Mutations in a minibinder against urease subunit gamma

Target, urease subunit gamma: MVAERRKARGVKLNYPEAIALISMEIIEGARDGKTVAELMSYGRTLLTRDDVMEGIAEMIPDVQVEATFPDGTKLVTVHDPIV

Starting binder: NNLGYKWVEEPPMPPAGDSPEDRARFAEYKAAMKARLARLREQAEGLSPELREEVLNFIELMDFILDNGVSPSGPLLVLEVVDN

Co-folded model of the target and the binder:
């Protein structure tokens, strides 16, 4: 995904890039069998304010993802994902 | 030509939820947004290669968000093609 390549190069992410990156990690983590609690914590480790364009962190107070776990579909909410 | 794009602030996406009402509201929103993205893709054909790549990247990310049950709670930023 372009967002991952931009972050790796130090290019600041725009709004949909930040959302997509966080949500993709949550979706993949759920399929890998991480718990909801683990994903809620993990989701806050992915992006800092320096990783995103100015103002983006304040525009994303929560990201909610309906993720498929090995034992079913569950809602994962990551609060204030950009630290 | 002088075509470009700009970010437009939109109301938040409908919240995620399990109820039949929440699923129906999201499905309606998704269909409308998919139609907007299809038109945006057509408009992007008129952009320079660099600008078109940015718009197509946005479309890919929005398709991912819409197809995977992702619901950010804040205002949504959407690209629109503009004639400068």
């Amino acid at each position: 995904m372009v967002a991952e390549r931009r972050k790796a190069r130090g290019v600041k992410l725009n709004y949909p890039e930040a959302i997509a990156l966080i949500s993709m990690e949550i979706i993949e983590g759920a399929r890998d069998g991480k718990t909801v609690a683990e994903l809620m914590s993990y989701g806050r480790t992915l992006l800092t304010r320096d990783d995103v364009m100015e103002g983006i962190a304040e525009m994303i107070p929560d990201v909610q993802v309906e993720a498929t776990f090995p034992d079913g579909t569950k809602l994962v909410t990551v609060h204030d994902p950009i630290v | 030509n002088n075509l470009g794009y700009k970010w437009v602030e939109e109301p938040p996406m409908p919240p995620a939820g399990d109820s039949p009402e929440d699923r129906a509201r999201f499905a309606e929103y998704k269909a409308a947004m998919k139609a907007r993205l299809a038109r945006l893709r057509e408009q992007a054909e008129g952009l320079s290669p660099e600008l078109r790549e940015e718009v197509l990247n946005f479309i890919e990310l929005m398709d991912f968000i819409l197809d995977n049950g992702v619901s950010p709670s804040g205002p949504l930023l959407v690209l629109e093609v503009v004639d400068n």

Every structure and binding effect described here was predicted by computation, not measured.

Mutant 1. L77F changed a residue in the binder's third strand that lay against target Y15 and M59. With this mutation, predicted affinity decreased. No reliable placement on the target emerged, perhaps because the ring was too bulky for the space leucine had filled. The parent sequence was kept.

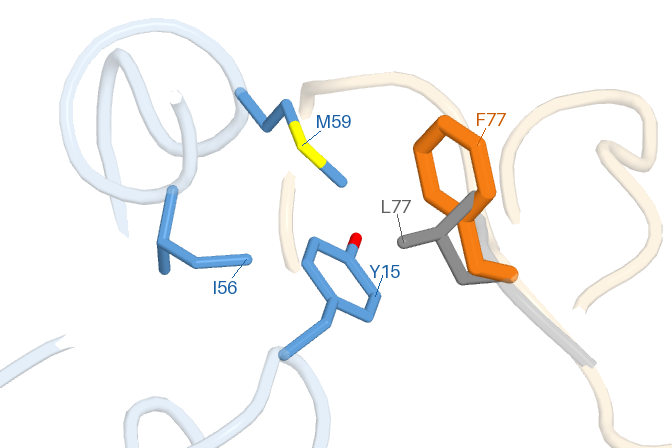
L77F near target Y15, I56 and M59, with the old side chain gray, the new one orange and target residues blue. Throughout, dashed lines are the polar contacts of just the one model drawn; only those that persist from model to model count as bonds in the text.

Mutant 2. A16G+I65R altered a binder loop alanine with no steady target contact and a second-helix isoleucine that rested on target P16 and I19. Scored against the target, the mutant showed a large loss in predicted affinity and was dropped. Its position on the target was uncertain. A charge on that nonpolar patch was a plausible cause, although glycine could also have loosened the loop.

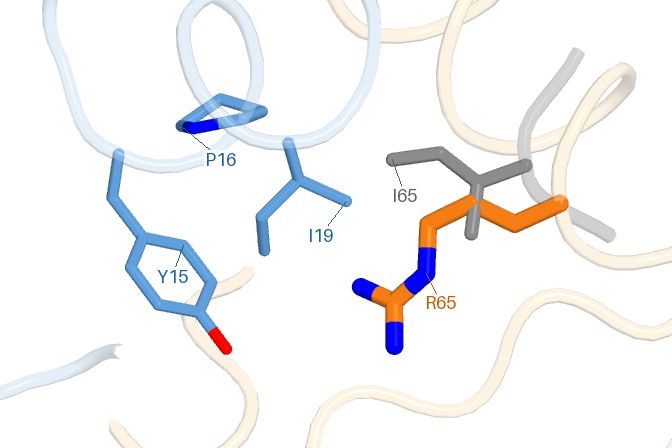
I65R beside target Y15, P16 and I19.

Mutant 3. I65F replaced the same isoleucine, which touched target P16 and I19. This mutant was predicted to bind better and became the parent sequence. F65 kept those partners and also reached target A20, suggesting that the ring covered the nonpolar helix face more fully. Elsewhere, binder S73 settled against target D62, while binder W7 and P75 lost touch with target N14 and M59, respectively.

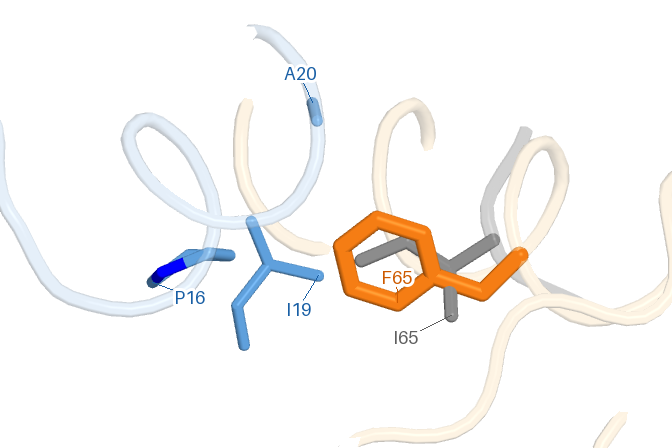
I65F beside target P16, I19 and A20.

Mutant 4. F64D changed the neighboring helix residue, whose ring covered target A20, M24 and I27. Introduced into the binder, it was a major setback for predicted binding and was discarded. The complex could not be modelled with confidence. Aspartate probably left those nonpolar side chains uncovered while putting a charge where it had no partner.

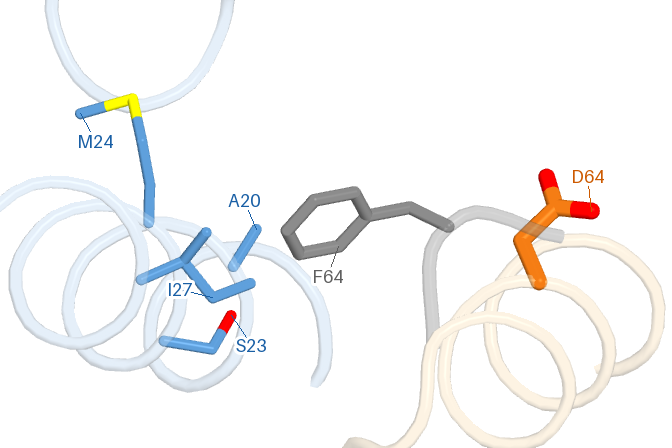
F64D with target A20, S23, M24 and I27.

Mutant 5. L77P returned to the strand leucine next to target Y15 and M59. Given this mutation, the binder was expected to bind far worse, so leucine stayed. P77 still touched both residues, but binder L76 lost its contact with target Y15. Proline restricts the backbone and lacks an amide hydrogen, so it may have distorted the strand.

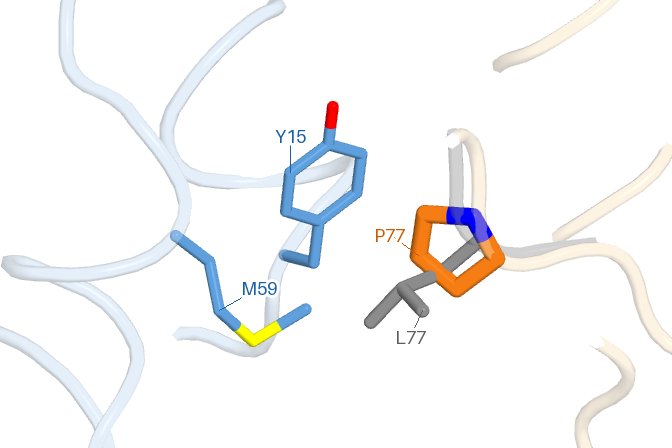
L77P near target Y15 and M59.

Mutant 6. F65E replaced the binder ring that sat on target P16, I19 and A20. The mutation greatly weakened the predicted interaction and was not kept. E65 only grazed those residues, and binder L76 came away from target Y15. A carboxylate is costly to remove from water, and this nonpolar patch apparently offered little in return.

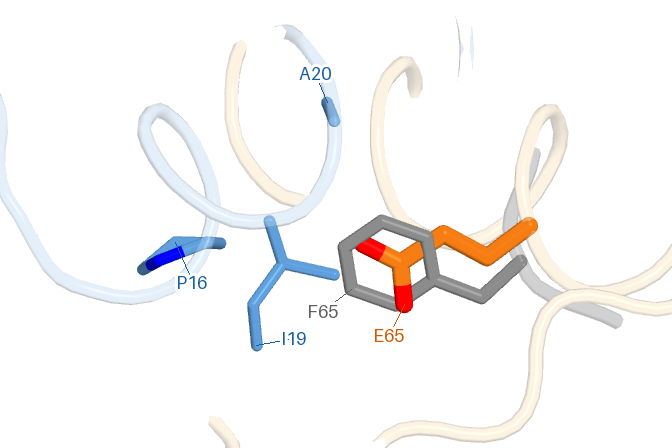
F65E beside target P16, I19 and A20.

Mutant 7. F65D+L77G changed both the binder's contact with target P16, I19 and A20 and its contact with target Y15 and M59. With these mutations, predicted affinity fell sharply, and the parent sequence stood. No dependable binding arrangement was found. Both mutations removed nonpolar surface, and aspartate added a charge much as E65 had, but their effects could not be separated.

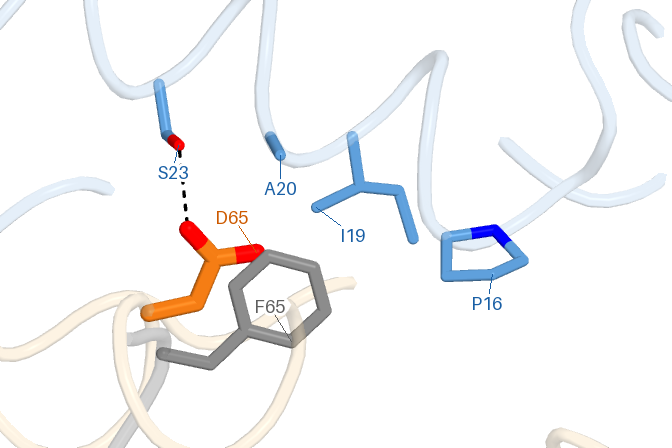
F65D with target P16, I19, A20 and S23.

Mutant 8. E54K+G69D altered a second-helix glutamate that formed a salt bridge with target R6 and a loop glycine whose backbone hydrogen-bonded to that of target E66. Scoring predicted a large loss in affinity, and the pair was set aside. The model did not settle on a convincing complex. Each mutation put a like charge near a charged target residue, so repulsion at either site could have been responsible.

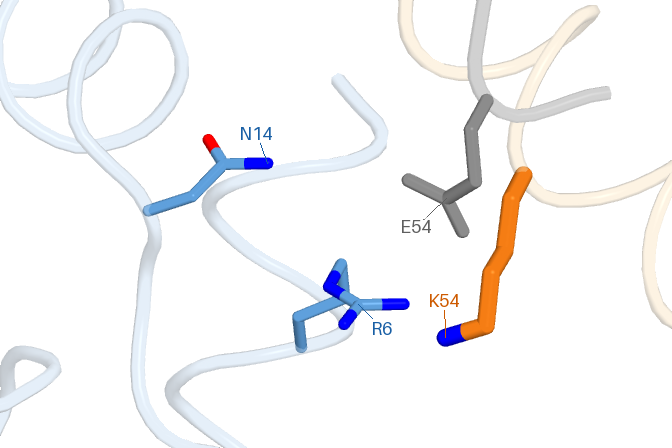
E54K near target R6 and N14.

Mutant 9. F64I revisited the binder ring lying across target A20, M24 and I27. In the prediction, this mutant performed far worse than the parent sequence and was dropped. As with aspartate, its placement was unreliable. Nonpolar character alone seemed insufficient here: isoleucine is smaller, branches close to the backbone and probably could not span the same surface.

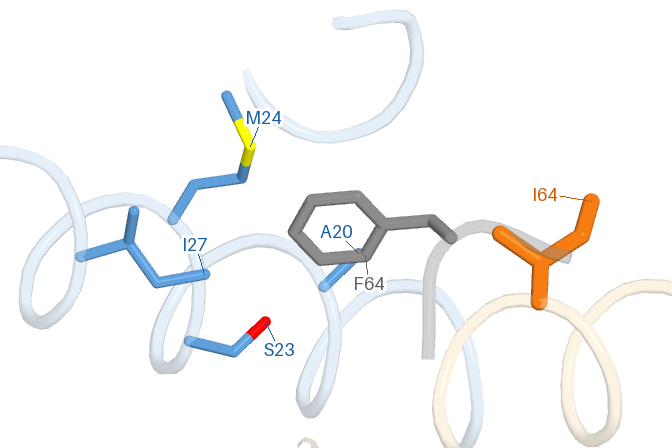
F64I with target A20, S23, M24 and I27.

Mutant 10. L61S+L77V changed a second-helix leucine touching target P16 and E17, along with the strand leucine on target Y15 and M59. Together they were a severe setback for computed binding, and neither was retained. S61 touched only P16, while V77 kept both partners. Binder W7 and F64 picked up target N14 and M1, respectively, but binder E54 came near the like-charged target E17, and binder S73 lost a hydrogen bond to the backbone of target D62. Either smaller side chain may have loosened the fit.

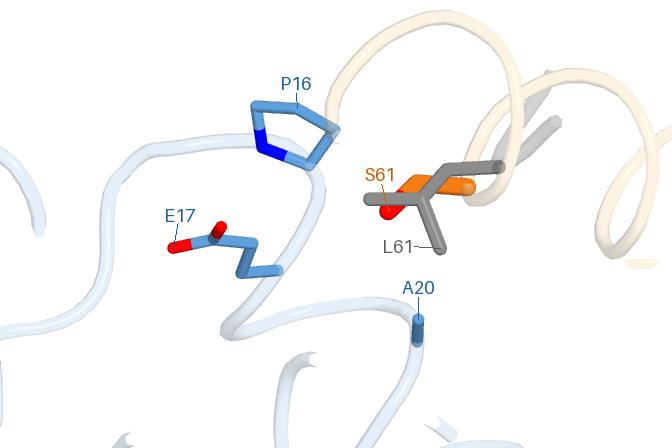
L61S beside target P16, E17 and A20.

Mutant 11. F65L+L77I made nonpolar substitutions at the binder residues facing target P16, I19 and A20 and target Y15 and M59. With both, the binder was expected to bind worse, so the parent sequence remained. L65 lost P16, I77 kept its partners, and the binder shifted. Binder Y5 now met target Y15 and I56, while binder W7 left target P16 and binder N57 lost its hydrogen bond to target E17. Side-chain shape appeared to matter, though neither mutation was tested alone.

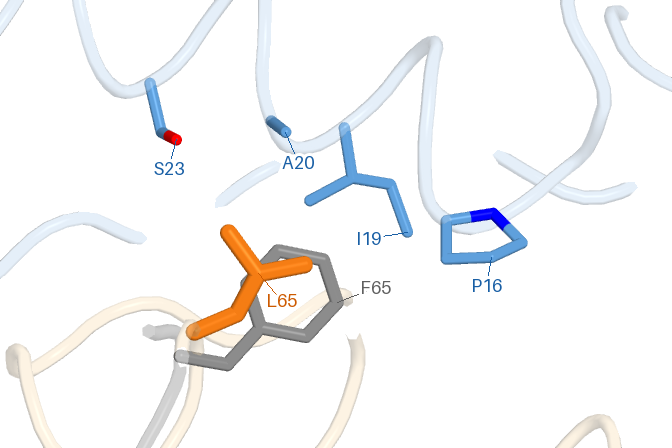
F65L with target P16, I19, A20 and S23.

Mutant 12. G69R replaced the loop glycine that shared a backbone hydrogen bond with target E66. The mutation strengthened the predicted interaction and was carried forward. R69 lay against E66 and formed a salt bridge with it, and binder R23 also paired with E66. Positive charge likely suited this acidic strand residue, which had the binder's own acidic D18 nearby.

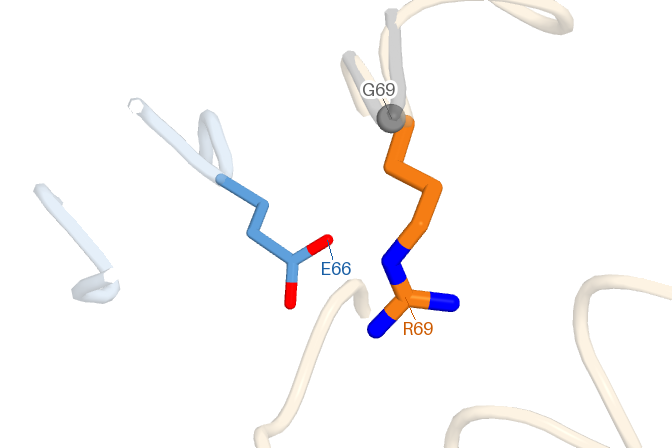
G69R beside target E66.

Mutant 13. L61I+R69Y altered the binder leucine then touching target M1, P16 and E17, and the arginine paired with target E66. With this pair, predicted affinity dropped steeply, and the parent sequence was retained. I61 traded M1 for A20, and Y69 only brushed target Q64, V65 and E66. Binder R23 lost its salt bridge too, and hydrogen bonds from binder A16 to target Q64 and binder S73 to the target D62 backbone disappeared. Losing the charge pairing was a likely cause, but branching at position 61 may have contributed.

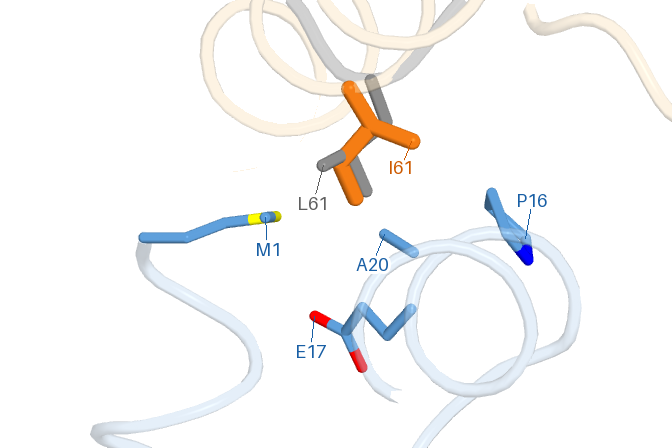
L61I with target M1, P16, E17 and A20.

Mutant 14. L51K+S73R changed a second-helix leucine with no steady target contact and a loop serine that touched target D62 and hydrogen-bonded to its backbone and side chain. Scored against the target, this mutant gained predicted affinity and became the parent sequence. R73 kept the backbone-to-backbone bond, gave up serine's other hydrogen bonds and lay along target D62 and Q64 without forming a salt bridge. K51 made no steady contact. Broader packing by arginine may have helped, but the gain could only be assigned to the pair.

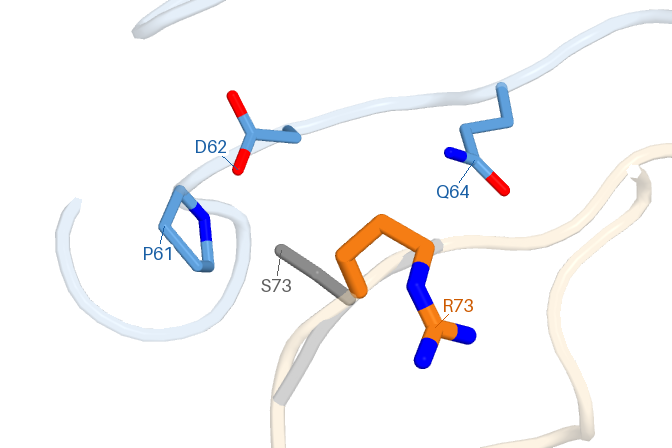
S73R with target P61, D62 and Q64.

Mutant 15. F58Y added a hydroxyl to a second-helix ring that only skimmed target P16. The mutant was predicted to perform on par with the parent sequence, which was kept. Y58 made the same marginal contact, so the hydroxyl probably had little to gain or disturb.

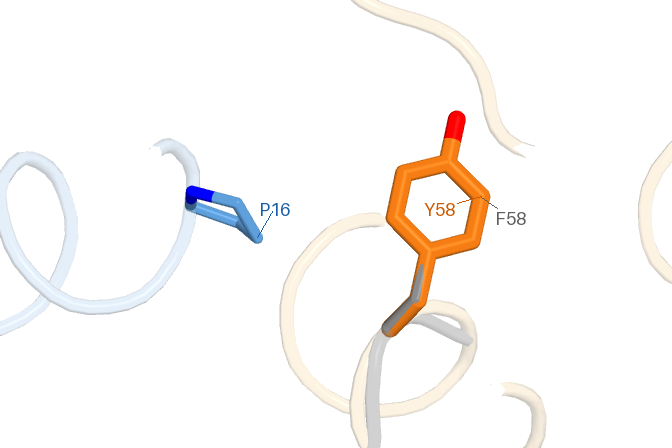
F58Y near target P16.

Mutant 16. Y29F+A31R changed two residues in the binder's first helix, neither in steady contact with the target. Introduced together, they were an improvement for predicted binding and were kept. Neither new side chain made steady contact either, so the contacts did not explain the gain.

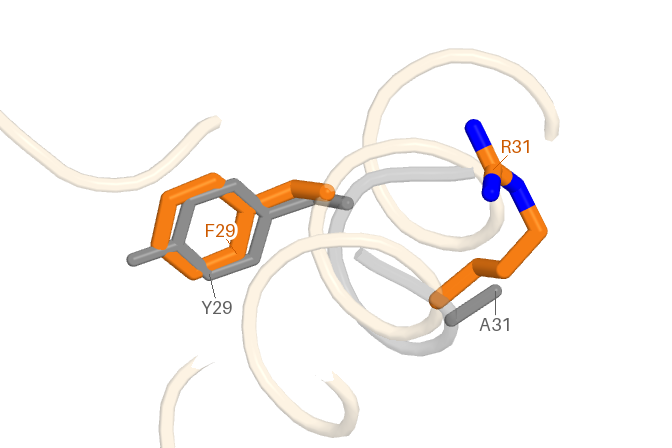
Y29F+A31R, with no target residue close enough to be drawn.

The best design carried Y29F+A31R+L51K+I65F+G69R+S73R. It was predicted to bind far better than the starting binder, and its interface was modelled with confidence.

Final binder: NNLGYKWVEEPPMPPAGDSPEDRARFAEFKRAMKARLARLREQAEGLSPEKREEVLNFIELMDFFLDNRVSPRGPLLVLEVVDN

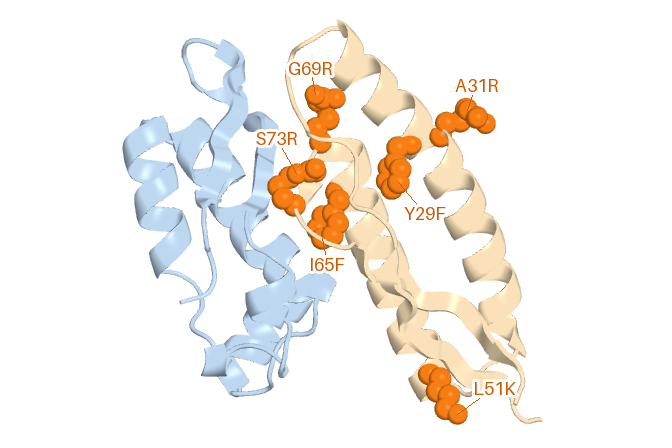
The final complex, with the target pale blue, the binder pale orange and side chains that differ from the start shown as orange spheres.

The predictions favored large nonpolar side chains against the target's helix face: binder F64 over target A20, M24 and I27, and binder F65 over target P16, I19 and A20. Leucine remained the choice at binder position 77, facing target Y15 and M59, and at position 61, facing target P16 and E17, although position 61 was only changed in paired mutations.

Along the target's strand, the favored design had backbone hydrogen bonds from binder R69, S71 and R73 to target E66, Q64 and D62, respectively. Binder R69 and R23 supplied positive charge for target E66, and binder E54 kept its negative charge opposite target R6. The predictions argued against acidic residues at binder positions 64 and 65, isoleucine at 64, and phenylalanine or proline at 77. Less directly, the paired mutations discouraged shrinking the nonpolar contacts or placing like charges opposite target R6 and E66.